# Designing a minibinder against a putative redox protein

A methionine on a target helix sat in the middle of the binding site, touched by four side chains of the starting minibinder. The target was a putative redox protein, a regulator of disulfide bond formation, from Lachnospiraceae bacterium JC7. All structures and outcomes described here were computed, and none was measured.

Target sequence: MESVKDIDVRGLSCPEPVMITTMALKKYKGQALRVIASEAHVSTNVQKLLKKNNIAFELSNESNDYVISFTA

Starting binder, 84 residues: SEEKEFEKIVDKLAKEFRKKLKKKGLLDKYSKKQIRRNAEAFIRFMSGNENGKFSSKELKKLEEALEGEMLELLDEIVEEIAAL

Here is the predicted structure of the unmutated complex.
């Protein structure tokens, strides 16, 4: 059984989180991923990227982090 | 040296990144330092070598990828950045 892969973009400045997520969509196609962001605007931009790419996702919070869960 | 070769690859990718951002009118939004950091992160993410040094064999593979598939992915990345 394959576990979920965490993509931690906390502490990274724009545009790095969007770049990393774009690369993850290619590198881990078909895998369950979680993008972990500490800032609201980063979470929003990742969500925009996923919506643009027609990828369904779930948003949750873990402590003070935004966790965006999806299948690449 | 291998470290020197790696830095040249990062510099080449950073130059391409800046060129593509300029074409989208986005160059002013990011410092040269930010772009170079992103170029290195790109290489480390795609190679799977997040924190280590690159061997000569790995560097040759990176140089080959930089001439094709990495630049294509960089185009996609810049499009996503521009769409924000």
């Amino acid at each position: 059984m394959e576990s979920v892969k965490d993509i931690d973009v906390r502490g990274l400045s724009c545009p790095e989180p969007v770049m990393i997520t774009t690369m993850a969509l290619k590198k881990y196609k078909g895998q369950a991923l979680r993008v972990i962001a500490s800032e609201a605007h980063v979470s929003t931009n990742v969500q925009k990227l996923l919506k643009k790419n027609n990828i369904a996702f779930e948003l949750s919070n873990e402590s003070n982090d935004y966790v965006i869960s999806f299948t690449a | 040296s291998e470290e020197k070769e790696f830095e040249k690859i990062v510099d080449k990718l950073a130059k391409e990144f800046r060129k593509k951002l300029k074409k989208k009118g986005l160059l002013d939004k990011y410092s040269k330092k930010q772009i170079r950091r992103n170029a290195e992160a790109f290489i480390r993410f795609m190679s799977g070598n997040e924190n280590g040094k690159f061997s000569s064999k790995e560097l040759k593979k990176l140089e080959e990828a930089l001439e094709g598939e990495m630049l294509e992915l960089l185009d996609e990345i810049v499009e996503e950045i521009a769409a924000l």

That methionine, M19, formed a nonpolar strip with the target's P15, I20 and M23, bordered by E16 and by the lysines K26, K27 and K52. The binder covered it mainly with helices 2 and 4. Each mutant was made from the best design so far, called the reference, and compared with it. Swaps always refer to binder residues.

Mutant 1. The prediction was that G48->E + E80->W greatly weakened binding. Loop residue G48 had only grazed target K27, whereas E80 on helix 4 had lain against target L49, formed a salt bridge with K52 and hydrogen-bonded to N53. Tryptophan cannot replace that charge pairing, but no reliable pose emerged, and either swap could have been responsible.

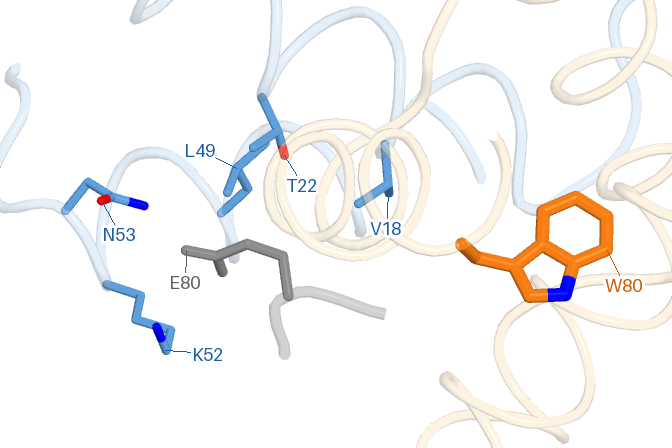
E80->W laid onto the earlier design's pose, with the old side chain gray, the new one orange and target V18, T22, L49, K52 and N53 blue. Only one of the repeated predictions is pictured each time, with dashes for its possible hydrogen bonds; the description keeps to bonds found in a majority of the models.

Mutant 2. When F17->K + R37->K was introduced into the reference, predicted binding was much weaker. F17 on helix 1 had rested on target M19, and R37 on helix 2 had paired with target E16. The mutant could not be placed with confidence. Since position 37 kept its charge, putting a lysine beside the greasy methionine seemed the likelier problem.

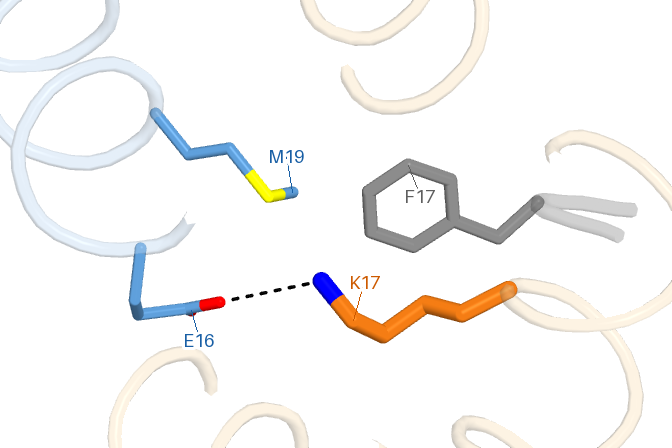
F17->K beside target E16 and M19.

Mutant 3. Modelling of F42->L + M46->K indicated impaired binding. On helix 2, F42 had covered target M19 and M23, but leucine reached only M23. Lysine gave up the contact between M46 and target M23. Binder F17 also left target M19, and binder F45 lost its backbone hydrogen bond to target K27, suggesting a generally looser fit.

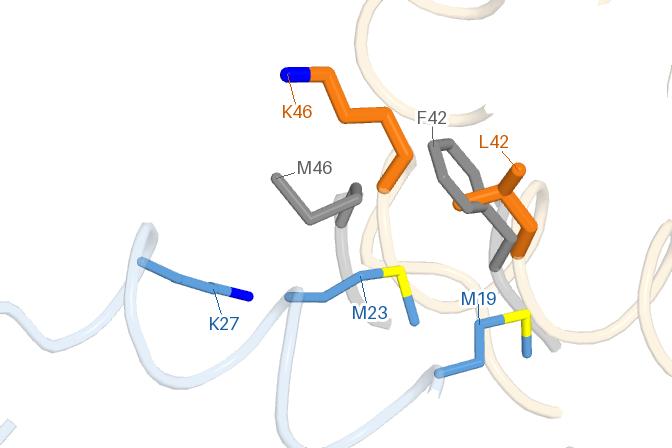
F42->L + M46->K with target M19, M23 and K27.

Mutant 4. Y30->L + E80->P was expected to weaken binding severely. Y30 had reached from a loop to target C14 and P15, while E80 had held target K52 and N53. Proline removes the charge and tends to break a helix, so helix 4 may have suffered. Without a trustworthy pose, the contacts could not settle the cause.

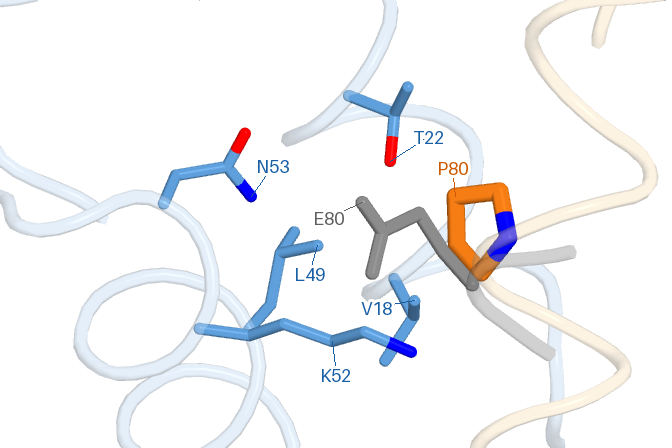
E80->P near target L49, K52 and N53.

Mutant 5. With N38->R + I81->V in the reference, modelled binding was weakened. N38 on helix 2 had nestled against target P15, E16 and M19, hydrogen-bonding to the E16 backbone. Arginine gained a salt bridge to E16 but lost that bond and P15, and three other helix 2 residues each lost a contact. V81 still touched target P15, so the arginine's bulk was the more plausible cause.

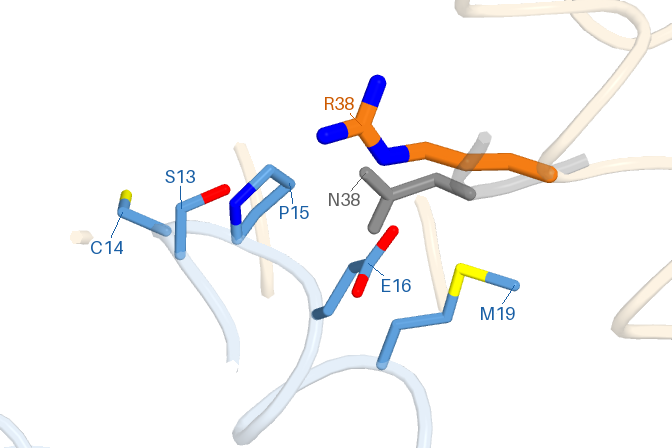
N38->R among target P15, E16 and M19.

Mutant 6. The model reported greatly impaired binding for L73->R. This helix 4 leucine had leaned on target M23 and K26. Arginine lost M23 and brought its positive charge close to that of K26. A lysine's hydrocarbon stem can accept a nonpolar neighbor while its tip repels a cation, so lost packing and repulsion probably both contributed.

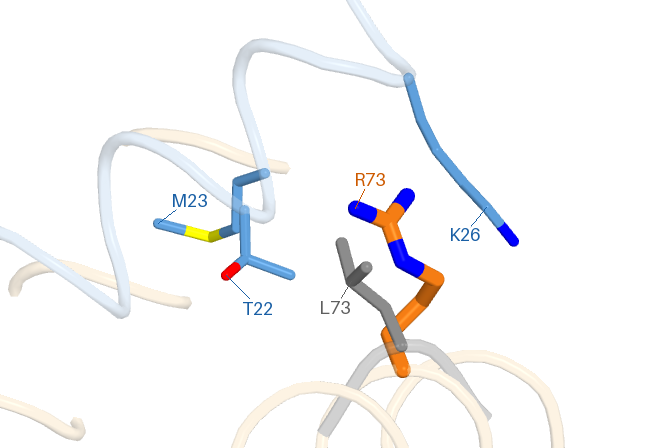
L73->R beside target T22, M23 and K26.

Mutant 7. The prediction was that Q34->Y + E80->Q weakened binding. On helix 2, tyrosine kept the hydrogen bond to the target's C14 backbone, added one to S13, and spread over both and P15. However, binder N38 lost target P15 and E16, and Q80 touched target T22 and L49 without bonding to K52 or N53. The new contacts apparently did not repay those losses.

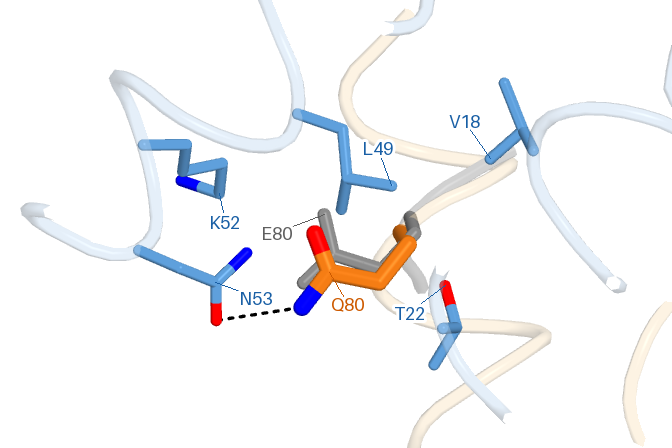
E80->Q with target T22, L49, K52 and N53.

Mutant 8. When N38->V was introduced, predicted binding was weakened. Valine still met target P15, E16 and M19, but its side chain could not hydrogen-bond to the E16 backbone, and binder F17 lost target M19. This short, branched residue seemed to offer too little packing in exchange for the bond.

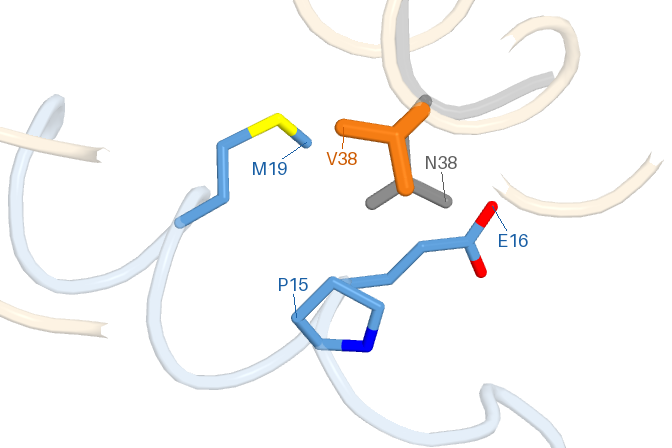
N38->V against target P15, E16 and M19.

Mutant 9. Modelling of D28->K + E76->K indicated improved binding, and this mutant became the reference. Loop position 28 had no lasting target contact before or after. On helix 4, position 76 traded a salt bridge with target K26 for packing against T22 and a hydrogen bond to N53, despite approaching the like charge of K52. Those contacts may have outweighed the repulsion, although neither swap was tested alone.

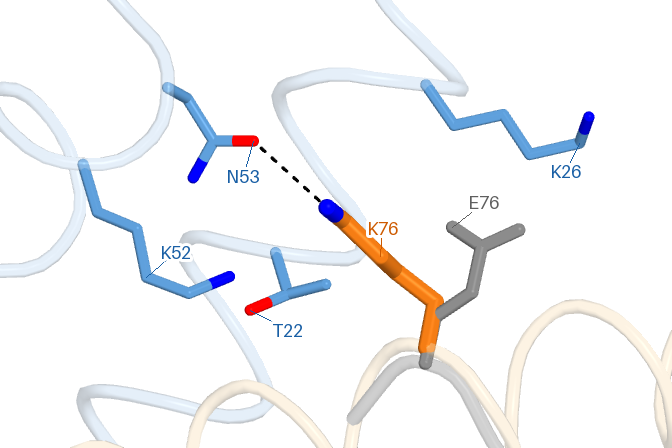
E76->K with target T22, K26, K52 and N53.

Mutant 10. F42->V + M46->Q was expected to leave binding about unchanged. Valine kept both target M19 and M23, while glutamine let go of M23. Binder N38 and F45 lost some packing, and binder E79 gained a salt bridge to target K52. Keeping both methionines covered from position 42, or leaving position 46 uncharged, might explain the contrast with mutant 3. Neither swap was kept.

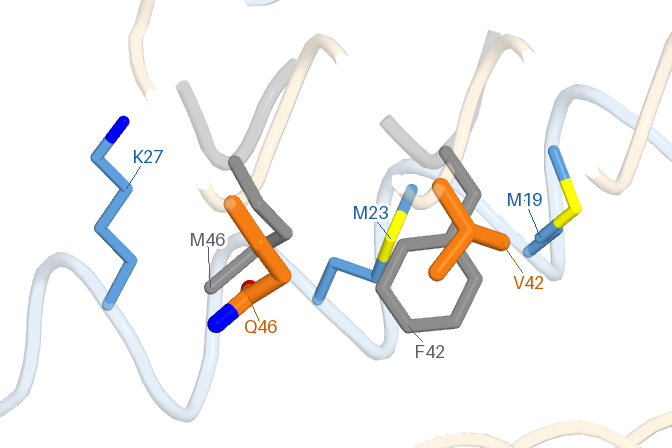
F42->V + M46->Q near target M19, M23 and K27.

Mutant 11. With I77->L + E80->Q in the reference, computed binding fell sharply. On helix 4, leucine kept target M19 and T22 but lost M23, which binder L73 also left. Q80 retained target L49 and N53 without the K52 salt bridge, and binder K76 lost its bond to target N53. Thinner packing and the missing charge could both have mattered.

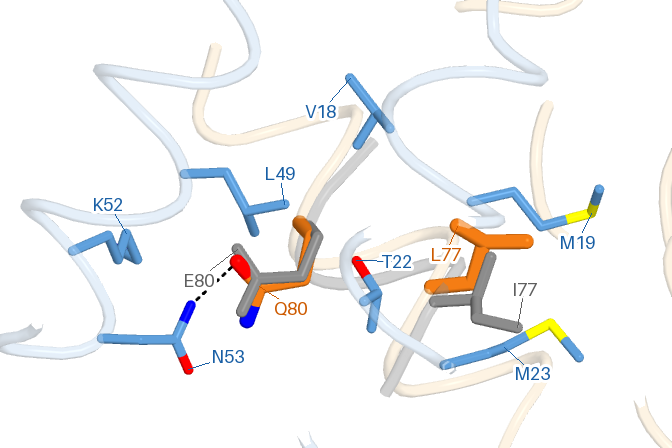
I77->L + E80->Q with target M19, T22, M23, L49, K52 and N53.

Mutant 12. The model reported improved binding for A41->V, which was carried into the reference. This helix 2 alanine had scarcely reached target E16 and M19. Valine settled against both and added I20, although binder N38 lost target P15. Two extra methyl groups most likely filled spare room over the nonpolar strip.

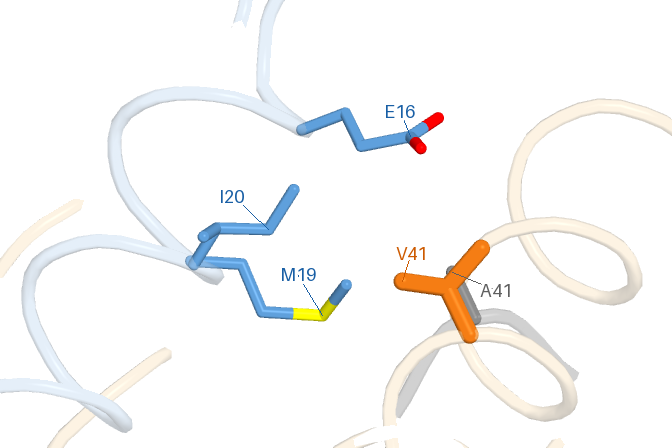
A41->V beside target E16, M19 and I20.

Mutant 13. The prediction was that N38->L + F42->M strengthened binding, and both swaps joined the reference. By then N38 had no hydrogen bond to the target and touched only its E16 and M19. Leucine kept those and recovered P15, while M42 met target M23 as F42 had. Binder R37 and K76 also gained packing. Unlike the earlier valine, leucine had longer reach and no bond to forfeit, a plausible advantage, though the credit belonged to the pair.

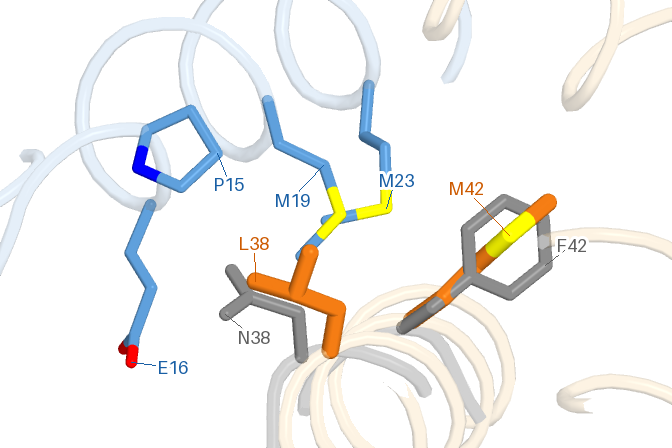
N38->L + F42->M against target P15, E16, M19 and M23.

Mutant 14. When R37->K was introduced, predicted binding was essentially unchanged, and the reference kept arginine. Lysine preserved the salt bridge to target E16 but not the packing against it. Charge therefore seemed to be the main requirement, which also pointed toward F17->K as the trouble in mutant 2.

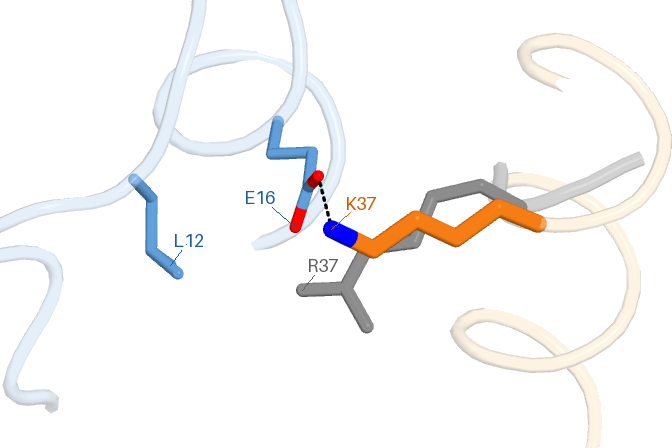
R37->K near target L12 and E16.

Mutant 15. Modelling of E80->K indicated impaired binding. Lysine still lay against target L49 but lost the salt bridge to K52 and the hydrogen bond to N53. Binder K76 also came away from target T22 and N53. This swap isolated position 80 and suggested that touching L49 could not substitute for the carboxylate's polar bonds.

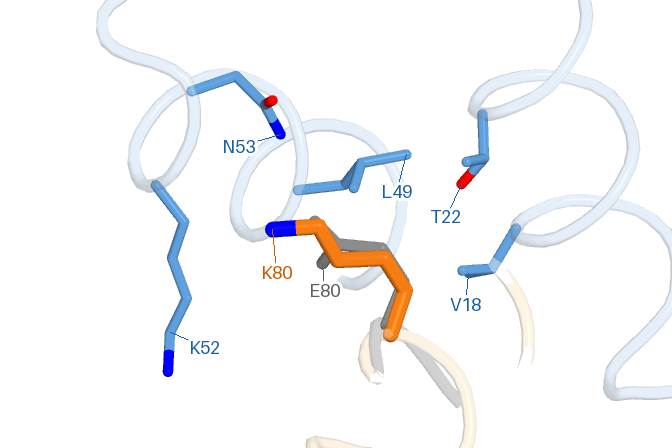
E80->K with target T22, L49, K52 and N53.

Mutant 16. F45->M + E80->R was expected to weaken binding greatly. F45 on helix 2 had spanned target I20, M23, A24, K27 and Y28. Methionine gained I7 but stopped packing against the last two, and its backbone hydrogen bond moved from K27 to Y28. R80 abandoned the glutamate's partners and approached positively charged target K26. Both changes looked costly, but their shares could not be separated.

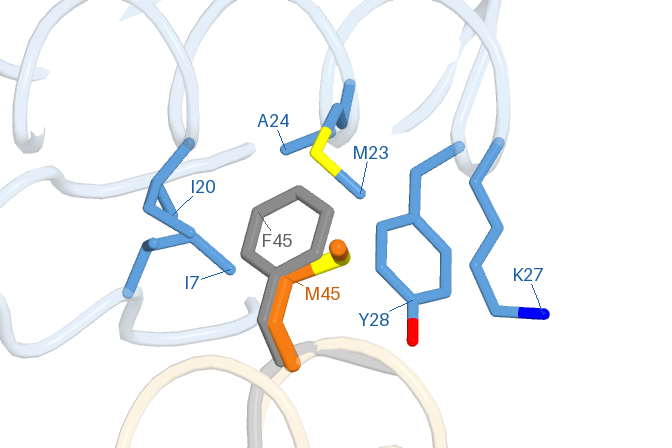
F45->M, with the old binder laid onto the new pose, among target I7, I20, M23, A24, K27 and Y28.

Mutant 17. With I77->V + E79->D in the reference, modelled binding stayed about the same, and the swaps were not kept. Valine held target M19 and T22 but lost M23, while the shorter aspartate on helix 4 gave up the salt bridge to target K52. Both contacts appeared dispensable, so losing M23 from position 77 was unlikely to explain mutant 11 by itself.

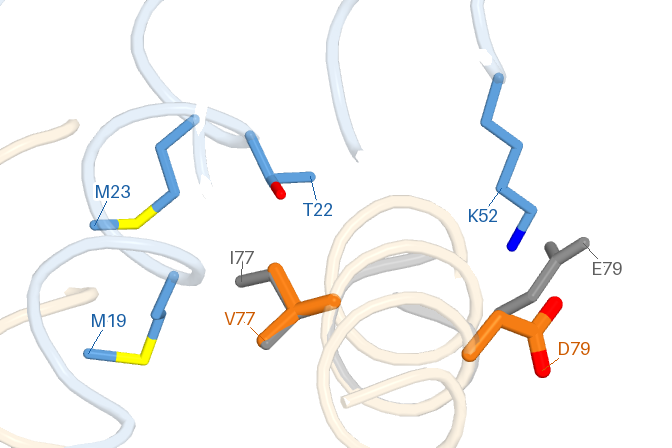
I77->V + E79->D beside target M19, T22, M23 and K52.

The best design was mutant 13, which carried D28->K + N38->L + A41->V + F42->M + E76->K. It was predicted to bind far better than the starting design, and its interface was modelled with confidence.

Final sequence: SEEKEFEKIVDKLAKEFRKKLKKKGLLKKYSKKQIRRLAEVMIRFMSGNENGKFSSKELKKLEEALEGEMLELLDKIVEEIAAL

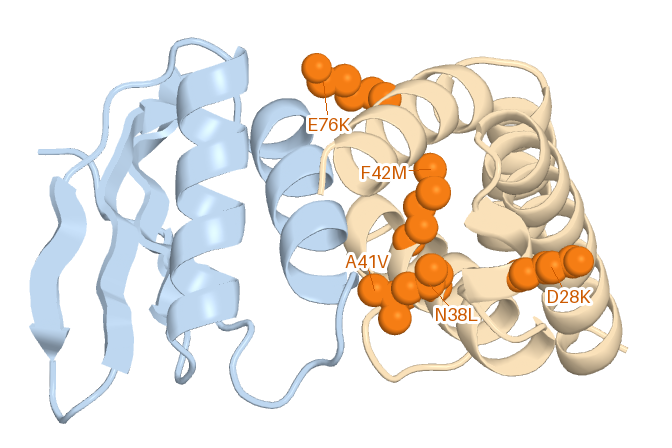
The whole final complex, with the target pale blue, the binder pale orange and side chains that differ from the start as orange spheres.

The predictions favored a binder that covered the target's P15, M19, I20 and M23 with closely fitting nonpolar side chains. Helix 2 supplied L38, V41, M42, F45 and M46, supported by F17 and Y30 and by L73, I77 and I81 on helix 4. The clearest evidence was for valine over alanine at 41 and leucine over arginine at 73. Positions 42 and 77 tolerated valine in paired swaps, while leucine at 38 was favored in company with methionine at 42.

Around that strip, the predictions favored a positive residue at binder position 37 facing target E16, and glutamate at 80 facing target K52 and N53. Every mutant that replaced E80 fared worse, although only one changed it alone. Lysines at 28 and 76 were favored as a pair. The changes to avoid were removing the acid at 80, putting positive charge at 73 and probably at 17 or 46, and placing valine, or probably arginine, at 38 where asparagine still made its hydrogen bond.